# Edits to a minibinder against a Cyanophyceae arrestin-like N-terminal domain-containing protein

Target sequence: MIRFYFDADVDSLEVSSDLTGSCTWIPDGKNKENSLTLTIGWRTEGRGSIDSEIIYETELIQSETTYFKCKIPVAGPISYDGKLLRIIWEIVVSRRKWLGKDTLKTQIVRVIPQQKR

Starting binder sequence: DTFYPFPKDEEAVEAARKALREAAKNGYEPPEQVENGPTGQESFEPEVTVNGKVYEVTFISQGKYVNIFVNNKKYQVSLEEFKKMIEAARRQ

Predicted structure:
Amino acid sequence: MIRFYFDADVDSLEVSSDLTGSCTWIPDGKNKENSLTLTIGWRTEGRGSIDSEIIYETELIQSETTYFKCKIPVAGPISYDGKLLRIIWEIVVSRRKWLGKDTLKTQIVRVIPQQKR
Amino acid sequence: DTFYPFPKDEEAVEAARKALREAAKNGYEPPEQVENGPTGQESFEPEVTVNGKVYEVTFISQGKYVNIFVNNKKYQVSLEEFKKMIEAARRQ
């Protein structure tokens, strides 16, 4: 079981703000000796190569709650839904394998421009 | 190195330059940034051709930056530099 808790609305995270919260990992016995990683970053969708950047990475501890605090870059990129390009921010919990990673849980987050104060 | 790892980068730069000329022709202006106000967001999505290949270019202004995506690959310039690039493109 993987469970997220967020201190703020993940559907409207301003650039320069902090994405804070926690992730609780309760293994089901079959995941003994596995290593789980939490990453926060963005990726593109569209034609051509995928571009991406991981801006935060931490390891999860079995049967524990892991806290995270990740500053969203001032330059973004912001989340974007264009005709041919999408920019998707996400929190990903994954397990390493010999040939790549297994994604166990994904939380889409929405990064927006700074709002009026 | 004898590899040309930059031909894709050079084509991306040329695609961005062609996209800037399209932006200039279409009167694209990034939003003004005002103190204590919201940061503006504007986008422009031309398709251009370089060496017989079609490139999809997206300009996304955000704060003091412009993110330029060329076939999904991000490049970033300052808003000030981008304004100079647009003005230069208008003269060509």
């Amino acid at each position: 079981m993987i469970r997220f808790y967020f201190d703020a609305d993940v559907d409207s995270l301003e650039v320069s703000s902090d994405l804070t919260g926690s992730c609780t990992w309760i293994p089901d016995g079959k995941n003994k000796e596995n290593s789980l990683t939490l990453t926060i970053g963005w990726r593109t969708e569209g034609r051509g190569s995928i571009d991406s950047e991981i801006i935060y990475e931490t390891e999860l501890i079995q049967s524990e709650t892991t806290y995270f605090k990740c500053k969203i870059p001032v330059a973004g990129p912001i989340s974007y839904d264009g005709k041919l390009l999408r920019i998707i921010w996400e929190i990903v919990v994954s397990r390493r394998k010999w040939l790549g990673k297994d994604t166990l849980k994904t939380q889409i987050v929405r990064v927006i421009p700074q709002q009026k104060r | 190195d004898t590899f040309y790892p930059f031909p894709k980068d050079e084509e991306a730069v040329e695609a961005a330059r062609k996209a800037l000329r399209e932006a200039a022709k279409n009167g694209y202006e990034p939003p003004e940034q005002v103190e204590n106000g919201p940061t503006g967001q504007e986008s422009f999505e031309p398709e251009v051709t370089v060496n017989g290949k079609v490139y999809e270019v997206t300009f996304i202004s955000q704060g003091k930056y412009v993110n330029i995506f060329v076939n999904n690959k991000k490049y970033q310039v300052s808003l000030e530099e981008f304004k100079k690039m647009i003005e230069a493109a208008r003269r060509q």

All structures and outcomes here are computed predictions, untested by experiment.

Trial 1. Following Gln62→Tyr, the binder is predicted to hold the target less tightly than the starting design. Gln62, on binder strand 2, hydrogen-bonds to the backbone of target Val74 and touches target Ile78. Tyrosine keeps the latter contact but bonds to the backbone of target Ala75 and Gly76, while binder Asn67 loses its bond to Ala75. The larger ring may gain its contacts at a neighbour's expense.

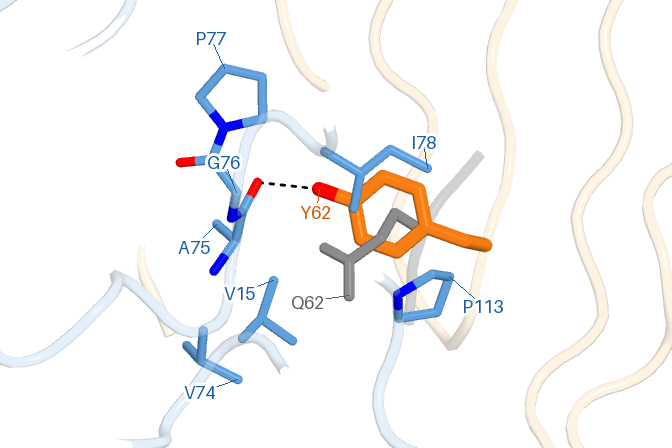
Gln62→Tyr near target Val74, Ala75, Gly76 and Ile78, with the old side chain gray, the new one orange and target residues blue. Each close-up shows one of several predicted models, with close polar atoms joined by dashes; the text follows the consensus of the predictions, so the two can differ.

Trial 2. Upon Phe69→Ile, the complex is expected to form far less readily. Phe69, on binder strand 3, rests against target Thr44, Leu85 and Ile87. The variant cannot be placed reliably, but a shorter, branched side chain plausibly covers this largely nonpolar patch poorly.

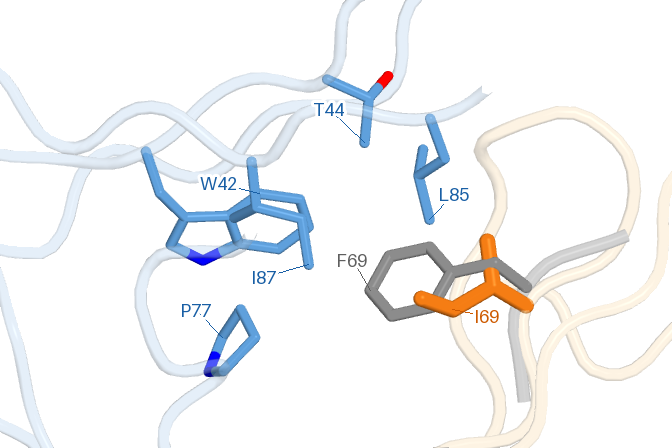
Phe69→Ile, overlaid on the earlier design's pose, with target Thr44, Leu85 and Ile87.

Trial 3. Phe69→His likely disfavors complex formation by a wide margin, and no dependable binding arrangement emerges. Histidine keeps a flat ring, but a smaller, more polar one that probably suits target Leu85 and Ile87 less well.

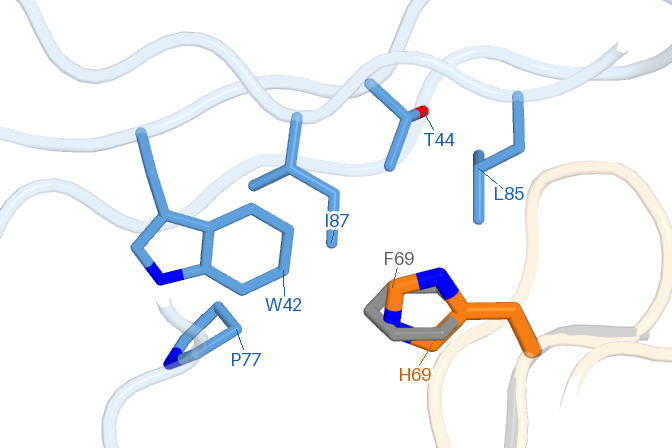
Phe69→His, overlaid on the earlier design's pose, with target Thr44, Leu85 and Ile87.

Trial 4. With Lys74→Tyr in place, predicted binding is weaker than for the starting design. Lys74, on binder strand 4, lies against target Trp42 and Pro77, and its backbone hydrogen-bonds to target Asp51. The tyrosine's contacts are uncertain; a stiff, neutral ring may be a poor substitute for a flexible, positively charged chain.

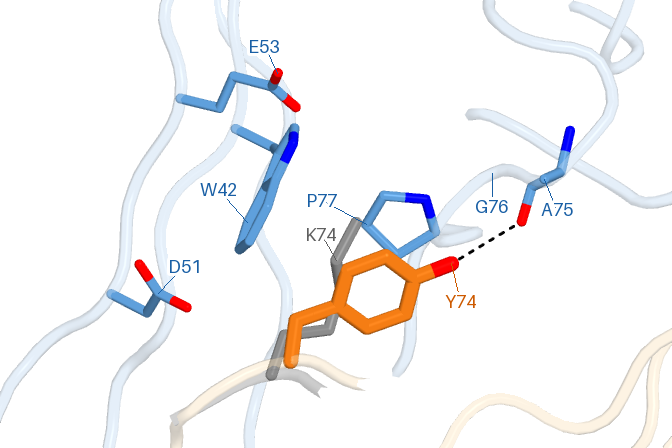
Lys74→Tyr with target Trp42, Asp51 and Pro77.

Trial 5. Glu56→Lys lowers the binder's predicted affinity. Glu56, on binder strand 2, forms a salt bridge with target Arg47 and touches target Leu84. The variant's placement is unresolved, but reversing the charge presumably turns attraction to the arginine into repulsion.

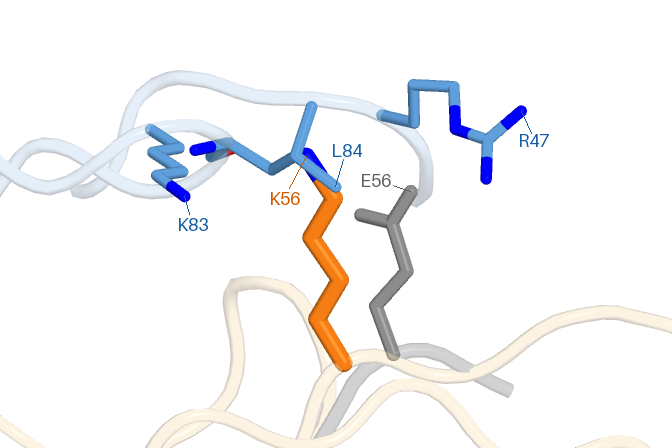
Glu56→Lys, overlaid on the earlier design's pose, with target Arg47, Lys83 and Leu84.

Trial 6. Following Lys74→Leu + Gln76→Trp, the binder is predicted to bind far less tightly. Both sites are on strand 4: one loses the lysine beside target Trp42 and Pro77, and the other gains a bulky ring where glutamine only grazes target Ala75. No trustworthy arrangement results, and the effects of the two edits cannot be separated.

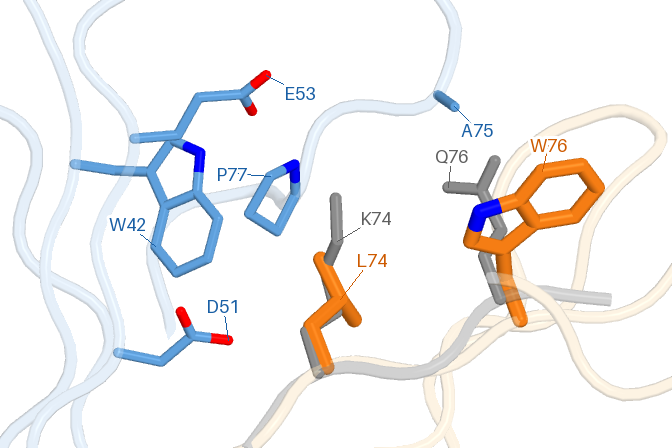
Lys74→Leu + Gln76→Trp, overlaid on the earlier design's pose, with target Trp42, Ala75 and Pro77.

Trial 7. Upon Ile60→His, the complex is expected to form far less readily. Ile60, on binder strand 2, sits against target Ile78 and Tyr80. Where the histidine would lie is unclear, but burying a polar ring against these hydrophobic side chains is probably costly.

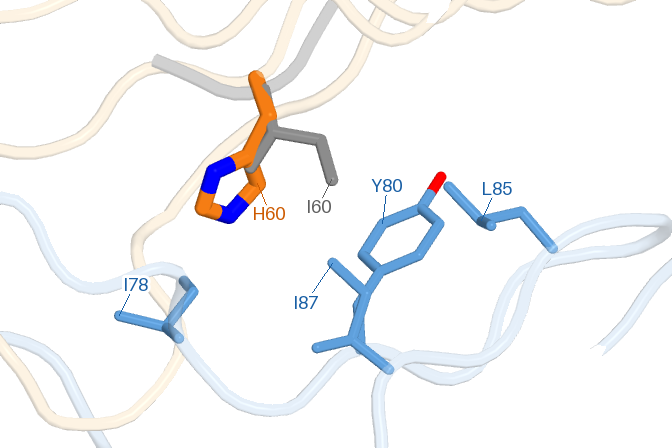
Ile60→His, overlaid on the earlier design's pose, with target Ile78 and Tyr80.

Trial 8. Gln41→Val likely favors complex formation, and the variant becomes the best design so far. At this strand 1 position, both side chains touch target Ile78 and Pro113, nonpolar partners that valine plausibly matches better than an amide. Binder Thr39 gains contact with target Pro113 and binder Glu45 with target Leu84, while binder Asn72 loses contact with target Gly46.

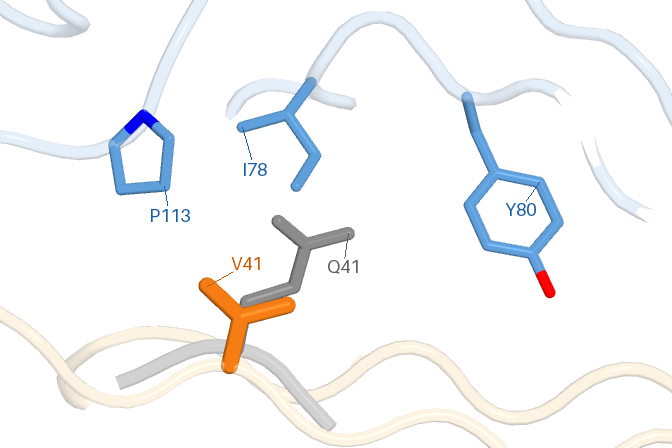
Gln41→Val with target Ile78, Tyr80 and Pro113.

Trial 9. With Lys74→Pro in place, predicted binding is far weaker than for the best design so far. Proline touches target Trp42 and Asp51, but the contact with target Pro77 and the backbone hydrogen bond to Asp51 disappear. Proline lacks a backbone NH and fits strands poorly, which may explain the damage. Binder Thr39, Glu45 and Thr58 also lose contacts.

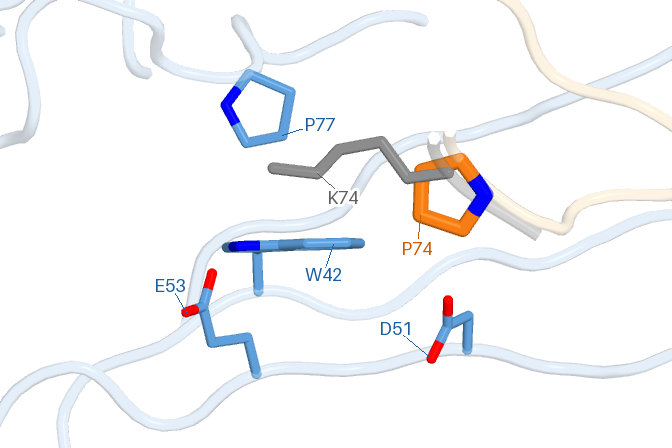
Lys74→Pro with target Trp42, Asp51 and Pro77.

Trial 10. Glu45→Ser reduces the binder's modelled affinity. Glu45, on binder strand 1, hydrogen-bonds to target Tyr80 and the backbone of target Lys83, and lies against Gly82 and Leu84 in the same loop. Serine only brushes target Tyr80 and Leu84, apparently too short to make those bonds. Binder Thr39 also loses a bond to target Gln114, and new contacts by binder Asn72 and Lys73 do not compensate.

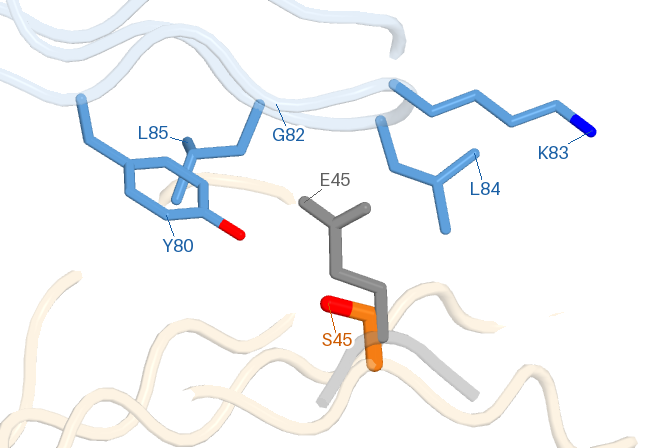
Glu45→Ser with target Tyr80, Gly82, Lys83 and Leu84.

Trial 11. Following Phe69→Tyr, the binder is predicted to bind far less tightly. In the best design so far, Phe69 nestles among target Trp42, Thr44, Leu85 and Ile87. Tyrosine adds only a hydroxyl, which may find neither room nor a polar partner there, although the variant's geometry is too uncertain to show this.

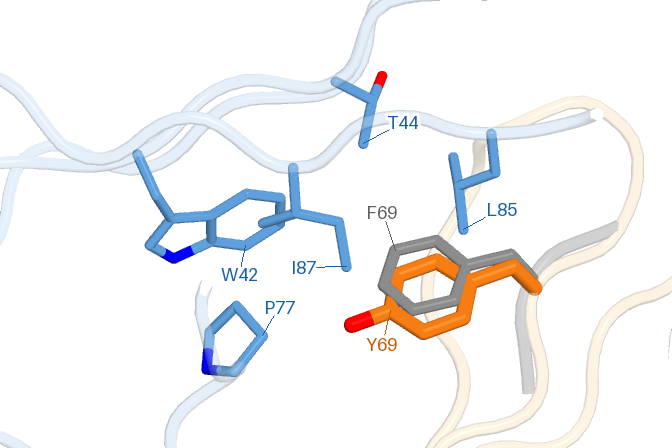
Phe69→Tyr with target Trp42, Thr44, Leu85 and Ile87.

Trial 12. Upon Ser43→Gly, the complex is expected to form less readily. Ser43, on binder strand 1, touches and hydrogen-bonds to target Tyr80, which glycine scarcely reaches. Binder Asn72 gains contacts, but binder Thr39 loses its contact with target Pro113. Removing the side chain probably leaves the tyrosine less covered and may loosen the strand.

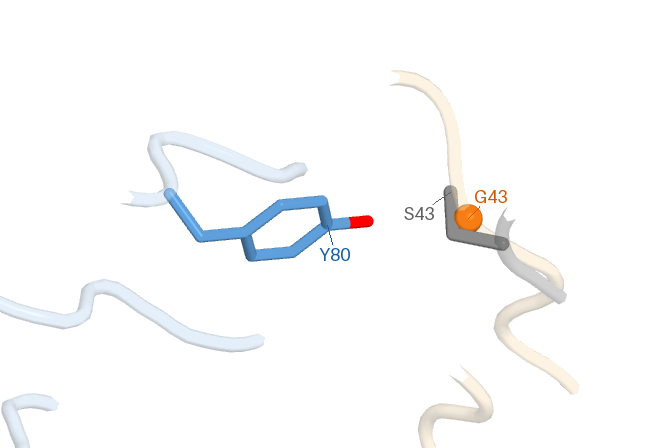
Ser43→Gly with target Tyr80.

Trial 13. Glu56→Asp likely favors complex formation and is carried forward alongside Val41. Aspartate retains the salt bridge to target Arg47 and the contact with target Leu84. Binder Val54 and Asn71 now also meet Arg47, suggesting that the shorter acid lets the arginine settle closer. Binder Pro38 gains contact with target Gln115, while binder Thr39, Glu45 and Asn72 give up some interactions.

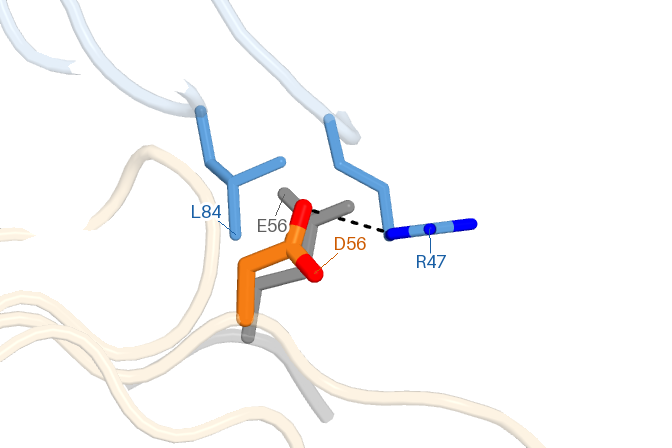
Glu56→Asp with target Arg47 and Leu84.

Trial 14. With Ser43→Ile + Pro46→Ile in place, predicted binding is stronger than for the best design so far, and both strand 1 edits are kept. Binder Ile43 lies against target Tyr80 without serine's hydrogen bond, and binder Ile46 grazes target Leu84 where proline makes no lasting contact. Binder Glu45 gains a bond to the Leu84 backbone, and binder Lys73 meets target Asp51. Better coverage of the tyrosine or a more regular strand could be responsible, but neither edit is tested alone.

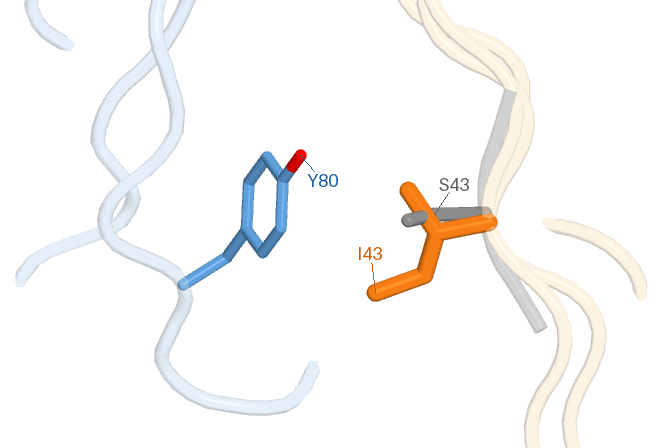
Ser43→Ile with target Tyr80.

Trial 15. Phe69→Leu + Gln76→Asn lowers the binder's predicted affinity. Leucine still reaches target Leu85 and Ile87 but not target Thr44, and asparagine, like glutamine, only skims target Ala75. Binder Glu45 loses its bond to target Leu84, while binder Asn67 gains contact with target Pro77. Incomplete filling of the phenylalanine site would fit the earlier trials, though the second edit may contribute.

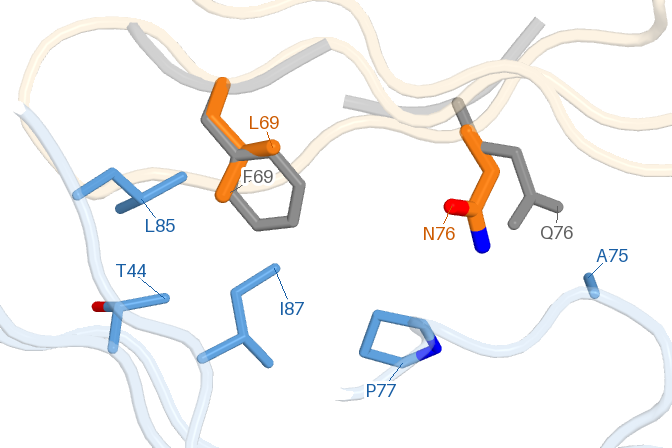
Phe69→Leu + Gln76→Asn with target Thr44, Ala75, Leu85 and Ile87.

Trial 16. Following Lys74→Arg, the binder is predicted to bind about as tightly as the best design so far, and the edit is not kept. Arginine preserves lysine's contacts and adds a salt bridge to target Glu53 and hydrogen bonds to the backbone of target Ala75 and Gly76. Binder Asp1 and Tyr4 also reach target Val74 and Glu53, respectively. The contacts do not explain why these additions bring no gain.

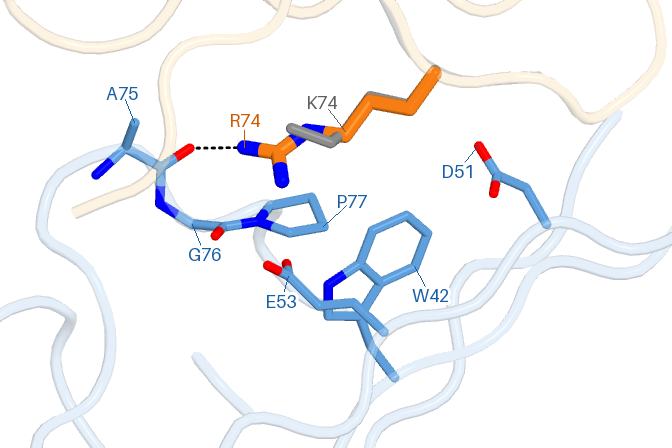
Lys74→Arg with target Trp42, Glu53, Ala75 and Gly76.

Trial 17. Upon Asn26→Lys + Lys74→Arg, the complex is expected to form about as readily, and neither edit is kept. Position 26, on binder helix 1, makes no sustained contact with the target before or after. The arginine repeats its interactions from trial 16, and binder Tyr4 again bonds to target Glu53, so the helix edit appears neutral.

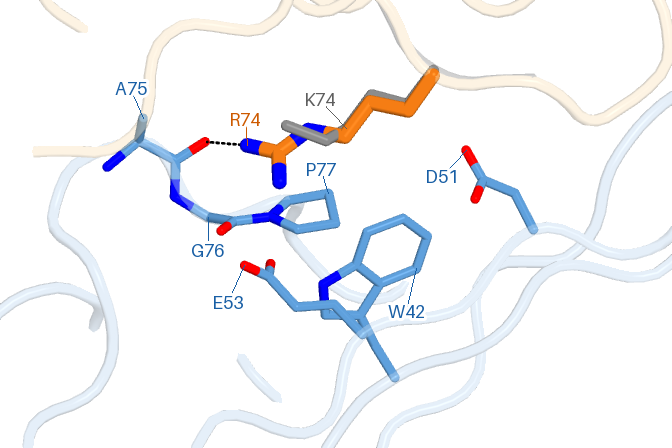
Lys74→Arg with target Trp42, Asp51, Glu53 and Pro77.

The best design overall is that of trial 14, carrying Gln41→Val + Ser43→Ile + Pro46→Ile + Glu56→Asp. It is predicted to bind far better than the starting design, and its interface is modelled with confidence.

Final binder sequence: DTFYPFPKDEEAVEAARKALREAAKNGYEPPEQVENGPTGVEIFEIEVTVNGKVYDVTFISQGKYVNIFVNNKKYQVSLEEFKKMIEAARRQ

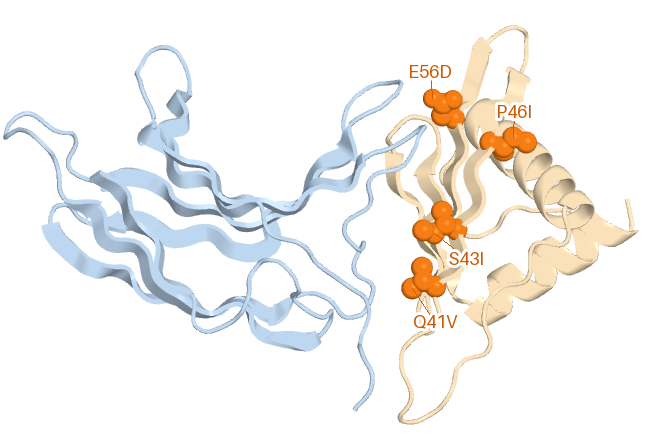
The final complex, with the target pale blue, the binder pale orange and side chains that differ from the start as orange spheres.

The predictions favor a binder sheet that presents well-fitted nonpolar side chains: Phe69 against target Thr44, Leu85 and Ile87, Ile60 against target Ile78 and Tyr80, and Val41 against target Ile78 and Pro113. Binder position 43 appears to need a side chain that covers target Tyr80, and isoleucine there is favored together with isoleucine at 46.

Around these, the predictions favor an acid at binder position 56 for target Arg47, preferably aspartate, and glutamate at 45 to reach the target loop from Tyr80 to Leu84. Binder position 74 suits lysine or arginine, with the long chain beside target Trp42 and Pro77 and the backbone bonded to target Asp51.

The predictions disfavor every tested variant that replaces binder Phe69, even with tyrosine, as well as histidine at 60, lysine at 56, tyrosine at 62, tyrosine or proline at 74, glycine at 43 and serine at 45. Extra polar contacts alone do not guarantee tighter predicted binding.